# Substitutions in a minibinder against a cyanobacterial putative restriction endonuclease domain

The binder covered a helical stretch of the target, together with neighbouring loops and strands, where charged side chains lay beside exposed nonpolar ones. The target was a putative restriction endonuclease domain-containing protein from Cyanobacteriota, and the binder was a 65-residue minibinder. None of these binders was made or assayed; all structures and binding effects were computed.

Target sequence: MVATKLSLADFLSLDTGPETRCEFVDGKIVEMPPENEENVVIGGYLVAQFLEILPFEQVRQGKTELIVAGRVRIPDFMVLSEELVTALDGRSRSTITEDMPAPLLVVEVVSPGKVNEDRDYRYKRSDYAVRGIPEYWIVDLAKAKVTVLMLVDGLYEDQESQGEAVLTSPQFRGLRLTVAKVFSPKS

Starting binder sequence: MKFPKEYMTEKQKKIAEEIEKLYEELEKKGMKKYIALVEDAMEDHLKTEQYLKKLLEIVKKALAR

In silico complex, binder last:
Amino acid sequence: MVATKLSLADFLSLDTGPETRCEFVDGKIVEMPPENEENVVIGGYLVAQFLEILPFEQVRQGKTELIVAGRVRIPDFMVLSEELVTALDGRSRSTITEDMPAPLLVVEVVSPGKVNEDRDYRYKRSDYAVRGIPEYWIVDLAKAKVTVLMLVDGLYEDQESQGEAVLTSPQFRGLRLTVAKVFSPKS
Amino acid sequence: MKFPKEYMTEKQKKIAEEIEKLYEELEKKGMKKYIALVEDAMEDHLKTEQYLKKLLEIVKKALAR
Repeated sequence: MVATKLSLADFLSLDTGPETRCEFVDGKIVEMPPENEENVVIGGYLVAQFLEILPFEQVRQGKTELIVAGRVRIPDFMVLSEELVTALDGRSRSTITEDMPAPLLVVEVVSPGKVNEDRDYRYKRSDYAVRGIPEYWIVDLAKAKVTVLMLVDGLYEDQESQGEAVLTSPQFRGLRLTVAKVFSPKS
Repeated sequence: MKFPKEYMTEKQKKIAEEIEKLYEELEKKGMKKYIALVEDAMEDHLKTEQYLKKLLEIVKKALAR
């Protein structure tokens, strides 16, 4: 017998165990596949770069849950405000709830294919804008570009960068990285 | 276009219906980016009250200009 859709509260009460990362999408538990090696390396590089200018508590790679639009997401990378770090302190579950401040930055590494591209460029874009996330980056391996989206009046304004272009972030002006470095951090 | 309301509380329905009225105003004014934002939200079944309140605020501000 096929189970009915879960509520968000049902999902948050589940114990999926320490071995499983799951998102909650449209009433269903979505078990996360093994991480793509390139995504892990990019995330690690971003951690290293942001730690040059931020305390470690504010830098999250792939573990903290974000509630947006009735969904539970696990973004590839996030930067949290000091207020948000404080709101999470002492919590048994690392979950950014809708009544907490928004993260300052969310980064998603997009996989090739229309379904994945629509998810990151359209649906997450809309959901993150409504959540009030000030800055959203889409790291697109297939197109070799990074799109930086800044929230203005409830909508994202985007700037694409490629190659040796320096990524510009009004929130993180001390950050000095190029698109080329993001995709090939060892060279 | 309208929100699916099958699983909404009464509070959520009231907020969604207010957004739907303003969506008609967005369409009349041709505010394409805000129309798209609302339409993306309407394709979802599991919106929370807080999400709907934030979306309503965004649309109200856009129309008040």

Binder helix 2 ran past target R122, S126 and L155. The following loop faced target D26, R71, E98 and D127, and helix 3 lay over A69, V130 and G154. Each mutant was built from and compared with the working design, meaning the best sequence up to that point.

## 1. D44N+Y51S

In the starting binder, loop residue D44 formed a salt bridge with target R71 but lay near the acidic D26 and D127. Y51, in helix 3, rested against target A69, D127 and V130. Predicted binding was stronger with both replaced, and this mutant became the working design.

N44 hydrogen-bonded to target D127, to the backbone of Y123 and, through its own backbone, to R71. S51 touched only A69, and binder K47 lost its salt bridge to D127. Relief of charge repulsion, relief of crowding or both may have helped.

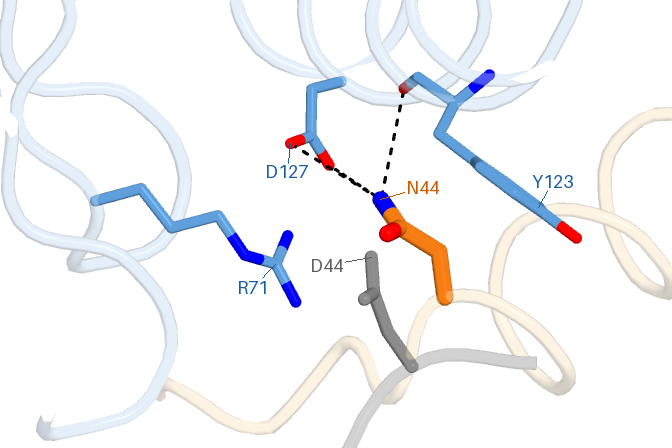
D44N with the old binder laid onto the new pose, showing the old side chain in gray, the new in orange and target R71, Y123 and D127 in blue. Each close-up shows one of several predicted models, with close polar atoms joined by dashes; a bond that most other predictions lack is treated as absent in the text.

## 2. H45P

The backbone of binder loop residue H45 hydrogen-bonded to target R71. Proline here strengthened predicted binding and was carried forward.

The backbone bond remained, while binder N44 exchanged its hydrogen bond to D127 for one to R71, and D40 gained one to target S126. Proline restricts backbone rotation and may have held the loop in a suitable shape.

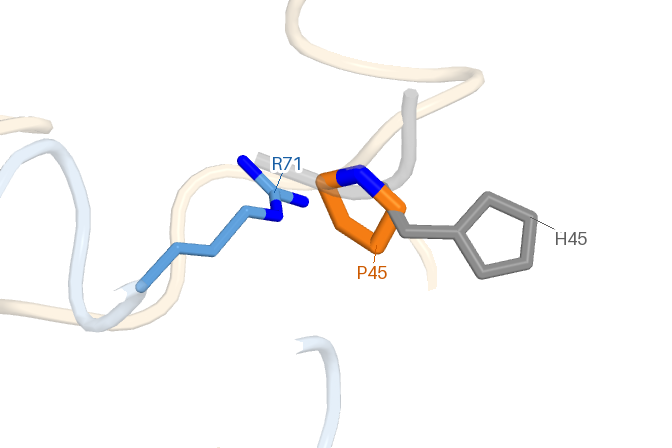
H45P beside target R71.

## 3. K33N

K33, in binder helix 2, lay against target L155. Asparagine left predicted binding essentially unchanged, so the working design kept lysine. N33 still reached L155, suggesting that this contact needed neither a long side chain nor a positive charge.

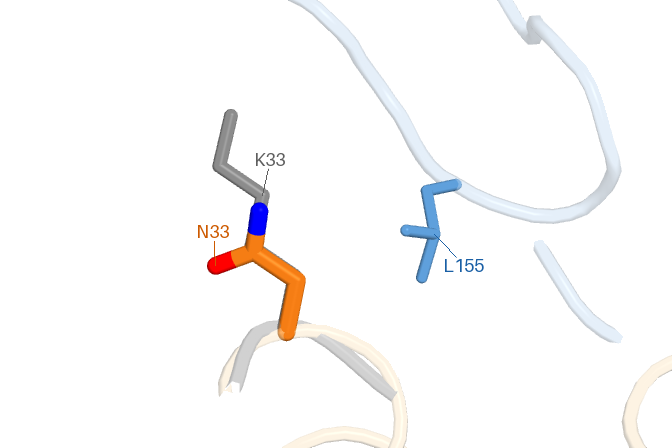
K33N beside target L155.

## 4. E24K+N44D

E24, in binder helix 1, had no lasting contact with the target, whereas N44 hydrogen-bonded to target R71 and leaned on Y123. The pair weakened predicted binding and was set aside.

K24 likewise made no stable contact. D44 formed a salt bridge with R71 but returned a negative charge to the vicinity of target D26 and D127. That repulsion plausibly outweighed the new ion pair, although an indirect effect of E24K could not be excluded.

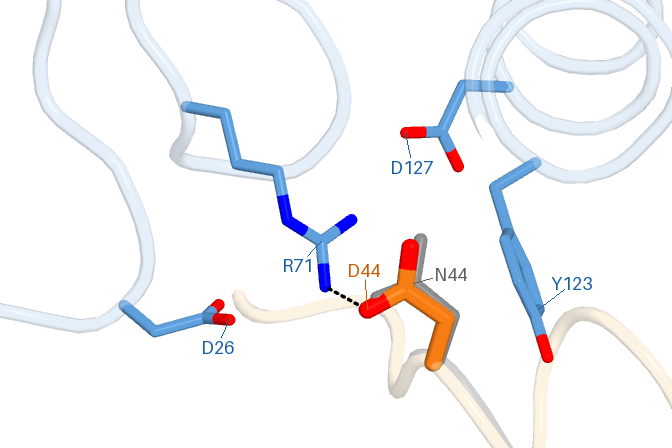
N44D among target D26, R71, Y123 and D127.

## 5. L46N+S51Q

Binder loop residue L46 only grazed target A69, D127 and V130, and S51 sat against A69. Predicted binding was weaker for this mutant, and neither substitution was kept.

N46 hydrogen-bonded to target D26, while Q51 reached V130 and bonded to the backbone of D127. However, the backbone hydrogen bonds from binder N44 to R71 and from K47 to A69 disappeared, and K47 approached the like-charged R71. The added side-chain contacts seemed to come at the expense of the loop's fit.

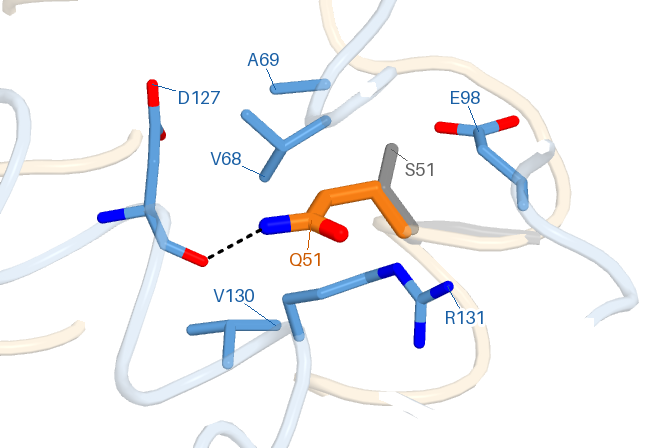
S51Q with nearby target residues, including A69, D127 and V130.

## 6. T48H+S51L

T48, in the binder loop, touched and hydrogen-bonded to target E98, while S51 contacted A69. With histidine and leucine in their places, predicted binding was far weaker, and the working design stood.

The mutant could not be placed reliably on the target, so its contacts offered no explanation. Loss of the threonine hydroxyl and extra bulk at position 51 were both possible causes.

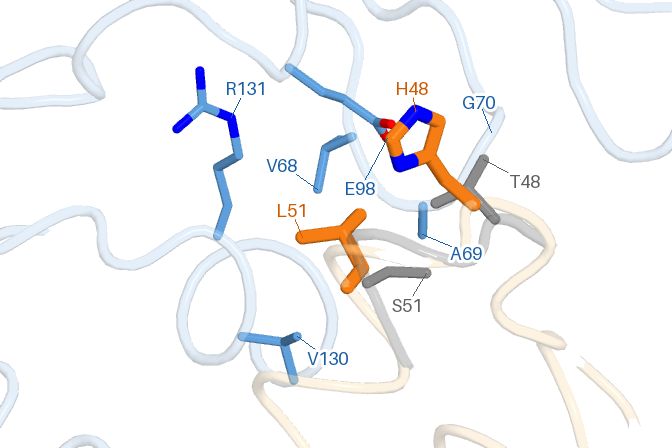
T48H and S51L with target residues including A69, E98 and V130.

## 7. E43D+I58T

Binder E43, in helix 2, formed a salt bridge with target R122, and I58, in helix 3, covered G154. Together the substitutions gave weaker predicted binding and were not adopted.

D43 preserved the salt bridge and T58 still met G154, but binder D40 lost its hydrogen bond to S126. The smaller, more polar threonine may have covered the glycine less well, or the shorter acid may have shifted helix 2.

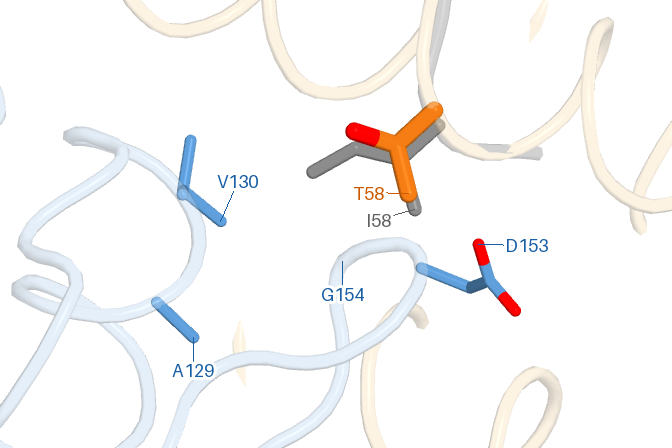
I58T near target A129, V130, D153 and G154.

## 8. D40N

From binder helix 2, D40 lay against target R122 and S126, forming a salt bridge with the first and a hydrogen bond with the second. Predicted binding weakened with the amide, so aspartate stayed.

N40 hydrogen-bonded to both residues but lacked the salt bridge and the close packing. Because the two side chains are similar in size, the negative charge next to R122 was probably what mattered.

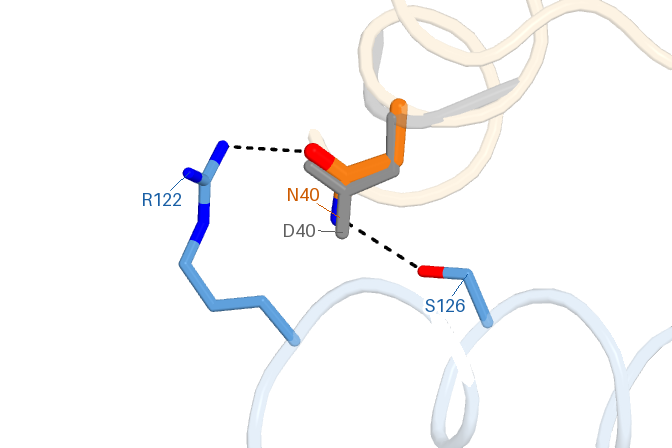
D40N facing target R122 and S126.

## 9. Y7F+N44D

Y7, in a loop near the binder's N terminus, made no persistent target contact; N44 engaged target R71 and Y123. The result was weaker predicted binding, and the working design was retained.

F7 did not engage the target either. D44 again paired with R71 while lying close to D26 and D127, and binder K54 lost contact with V130. With two different partner substitutions, both outside the interface, N44D had given the same outcome, supporting the inference that an acid was unfavorable here.

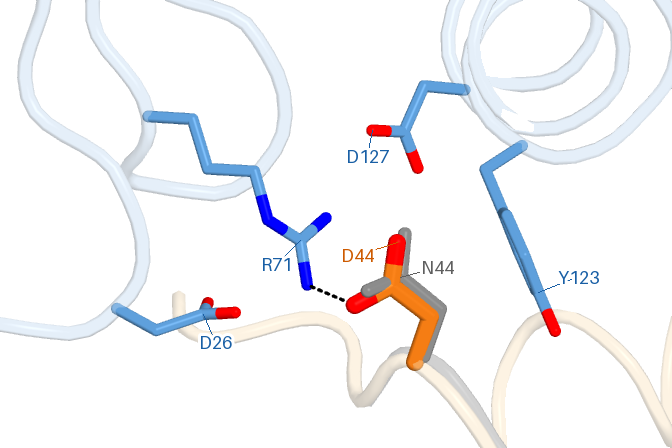
N44D with target D26, R71, Y123 and D127.

## 10. I58A

This substitution trimmed binder I58, which rested on target G154, to a methyl side chain. Predicted binding became much weaker, and isoleucine was kept.

A58 had no stable target contact, and in helix 2 both L37 and D40 lost their contacts with target S126. Glycine leaves its backbone exposed, and a large nonpolar side chain over it apparently helped to seat both binder helices.

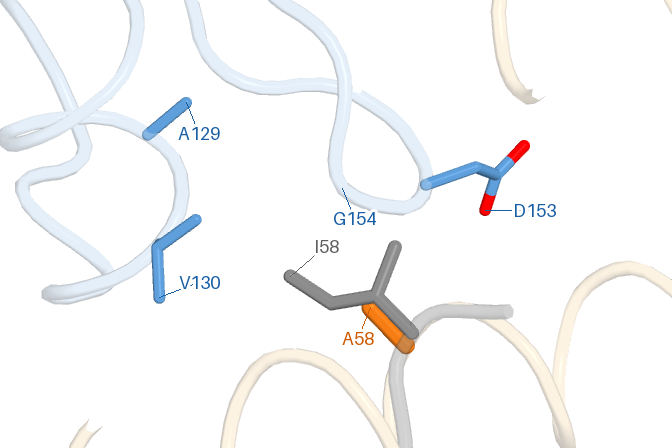
I58A near target A129, V130, D153 and G154.

## 11. E43L+K54E

Binder E43 paired with target R122, while K54, in helix 3, touched V130 and lay near the positively charged R131. Predicted binding stayed about the same, and the pair was not carried forward.

L43 scarcely reached R122. E54 kept the V130 contact without the repulsion, and binder L37 also came to touch V130. A loss at position 43 may have offset a gain at 54, or neither change may have mattered much.

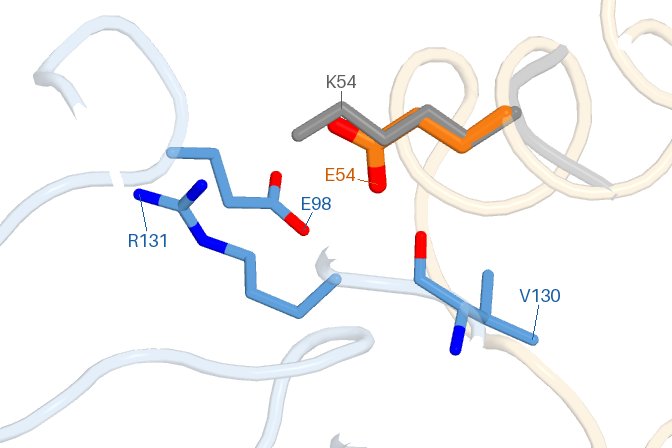
K54E with target E98, V130 and R131.

## 12. Q50R

Q50, early in binder helix 3, lay against target E98. Arginine made no appreciable difference to predicted binding, so glutamine remained. R50 touched both E98 and D99 but formed no salt bridge with either, which may explain why an opposite charge brought no benefit.

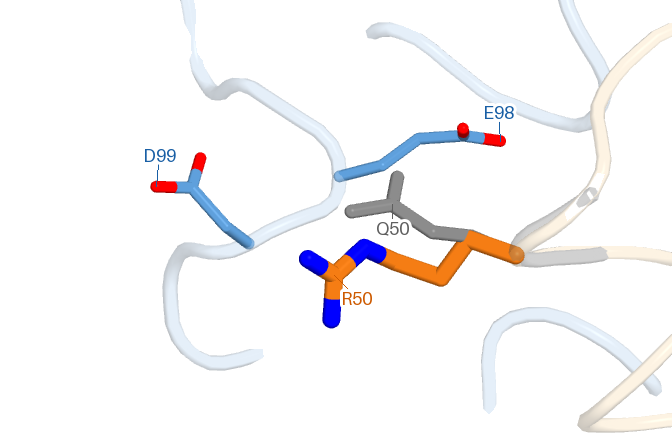
Q50R beside target E98 and D99.

## 13. K54N+R65M

Binder K54 contacted target V130 close to R131, and the C-terminal R65 lay against D153 in a salt bridge. This mutant showed stronger predicted binding, and both substitutions entered the working design.

N54 kept touching V130 and added a hydrogen bond to its backbone, while binder L37 gained contact with the same valine. M65 stayed against D153 without the ion pair. Exchanging a repelled charge for a hydrogen bond at position 54 was a plausible reason, but its effect was not separated from that of R65M.

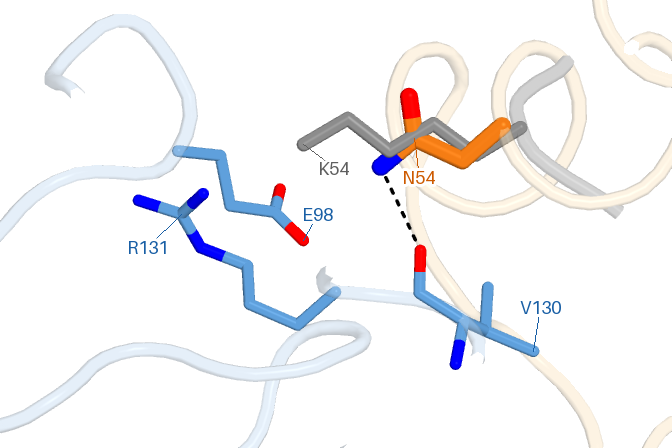
K54N with target E98, V130 and R131.

## 14. E6G+M65K

E6, in the binder's N-terminal loop, had no regular target partner, and M65 touched target D153. Predicted binding was comparable to that of the working design, which was left as it was.

G6 made no lasting contact, and K65 restored a salt bridge to D153. An ion pair at a chain end may contribute little, since such residues tend to be mobile and well solvated.

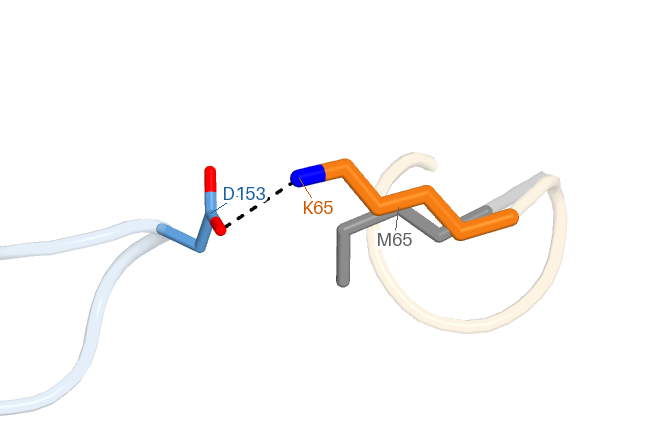
M65K beside target D153.

## 15. P45D+Q50R

Binder P45 bonded to target R71 through its backbone, and Q50 contacted E98. Replacing both led to weaker predicted binding, and the mutant was dropped.

D45 kept the backbone bond but placed a negative charge near target D26, while R50 again touched E98 and D99. Binder N44 and T48 gained contacts, but L37 parted from V130 and D40 from S126. Since Q50R alone had been neutral in an earlier working design, P45D was the likelier cause, through repulsion or lost rigidity.

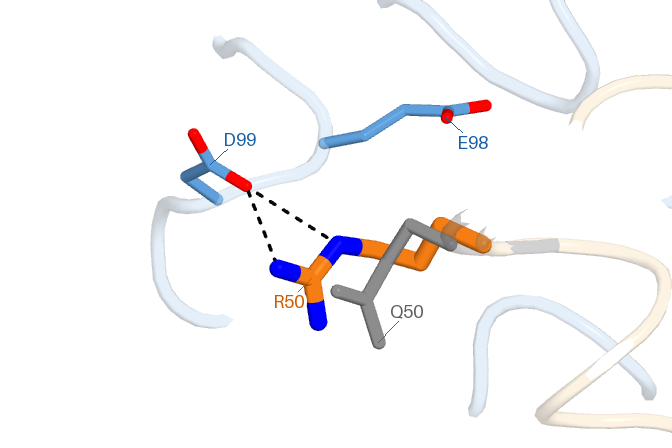
Q50R with target E98 and D99.

## 16. L55D

L55, in binder helix 3, made a nonpolar contact with target V130. Aspartate weakened predicted binding sharply and was not retained.

No dependable bound arrangement emerged. A carboxylate against valine would give up water without gaining a polar partner, which probably disfavored the complex; it might also have destabilized the binder helix.

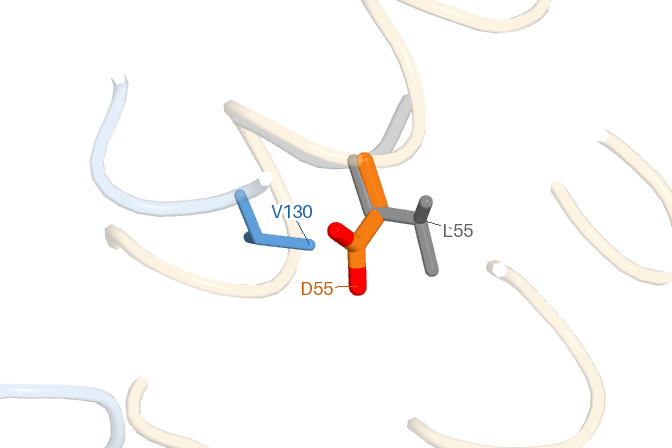
L55D beside target V130, with the mutant laid onto the earlier design's pose.

## 17. Y34N+S51W

Y34, in binder helix 2, hydrogen-bonded to the backbone of target D153 and lay against L155; S51 touched A69. Predicted binding was far weaker, leaving the working design in place.

N34 lost the hydrogen bond and only brushed L155. W51 spread over A69, D127 and V130 and bonded to the D127 backbone, yet binder N44 and P45 lost their backbone bonds to R71. As with tyrosine or glutamine at 51, binder K47 sat near R71. Both the missing ring at 34 and a displaced loop could have contributed.

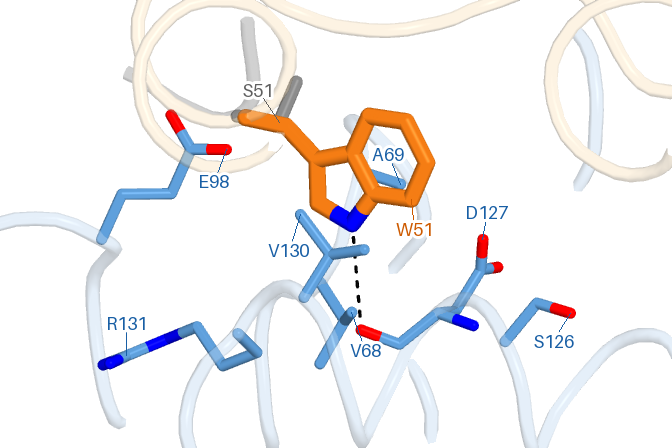
S51W among target residues including A69, D127 and V130.

## 18. K33G+L55E

Binder K33 rested on target L155, and binder L55 on target V130. The substitutions produced much weaker predicted binding, and neither was kept.

G33 and E55 hardly touched those partners, and the backbone bonds from binder N44 and P45 to R71 were lost. The resemblance to L55D pointed to the acid facing V130, although glycine could also have loosened helix 2.

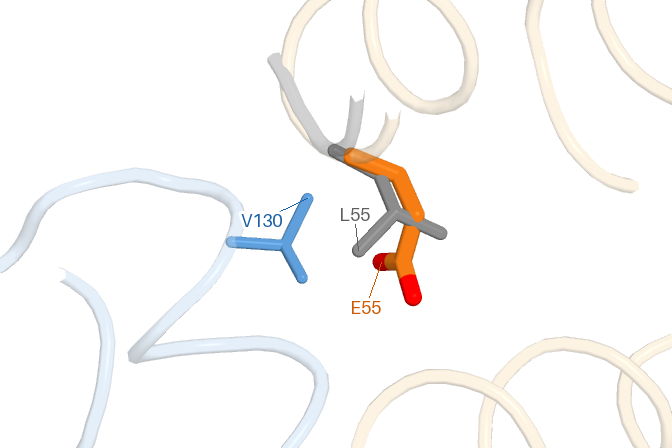
L55E beside target V130.

## The final design and the target's preferences

The best design was mutant 13, carrying D44N+H45P+Y51S+K54N+R65M relative to the start. Its predicted binding was far stronger than that of the starting binder, and its interface was modelled with confidence.

Final binder sequence: MKFPKEYMTEKQKKIAEEIEKLYEELEKKGMKKYIALVEDAMENPLKTEQSLKNLLEIVKKALAM

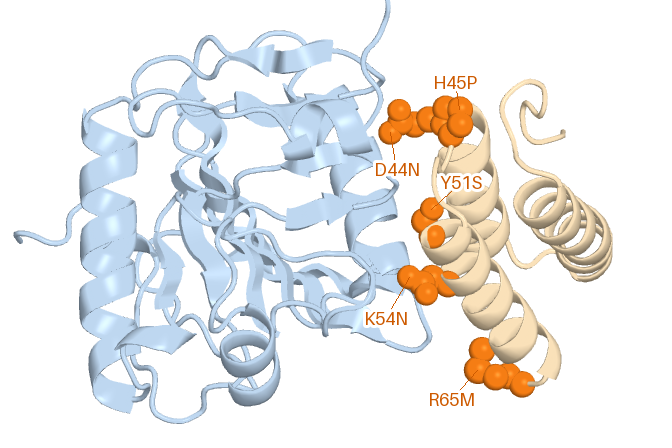
The final complex, with the target in pale blue, the binder in pale orange and side chains that differ from the start as orange spheres.

The predictions favored nonpolar coverage of target V130, G154 and L155, supplied by binder L55, I58, Y34 and L37. The evidence was clearest for leucine at 55 and isoleucine at 58, where an acid and an alanine, respectively, were very costly on their own. Y34 was changed only in a pair, and L37 was never varied.

In the polar region, the preferred charge depended on all the neighbours. The predictions favored aspartate at binder position 40, facing target R122 and S126, but neutral asparagine and proline at 44 and 45, where R71 lay close to acidic residues. Paired substitutions also pointed, less directly, to a small serine at 51 and a neutral hydrogen-bonding residue at 54. Positions 33, 50 and 65 tolerated some variation.

The features to avoid, by these predictions, were acids at binder positions 44, 45 and 55, a small residue at 58 and probably bulk at 51, where extra side-chain contacts repeatedly coincided with missing backbone hydrogen bonds between the binder loop and the target.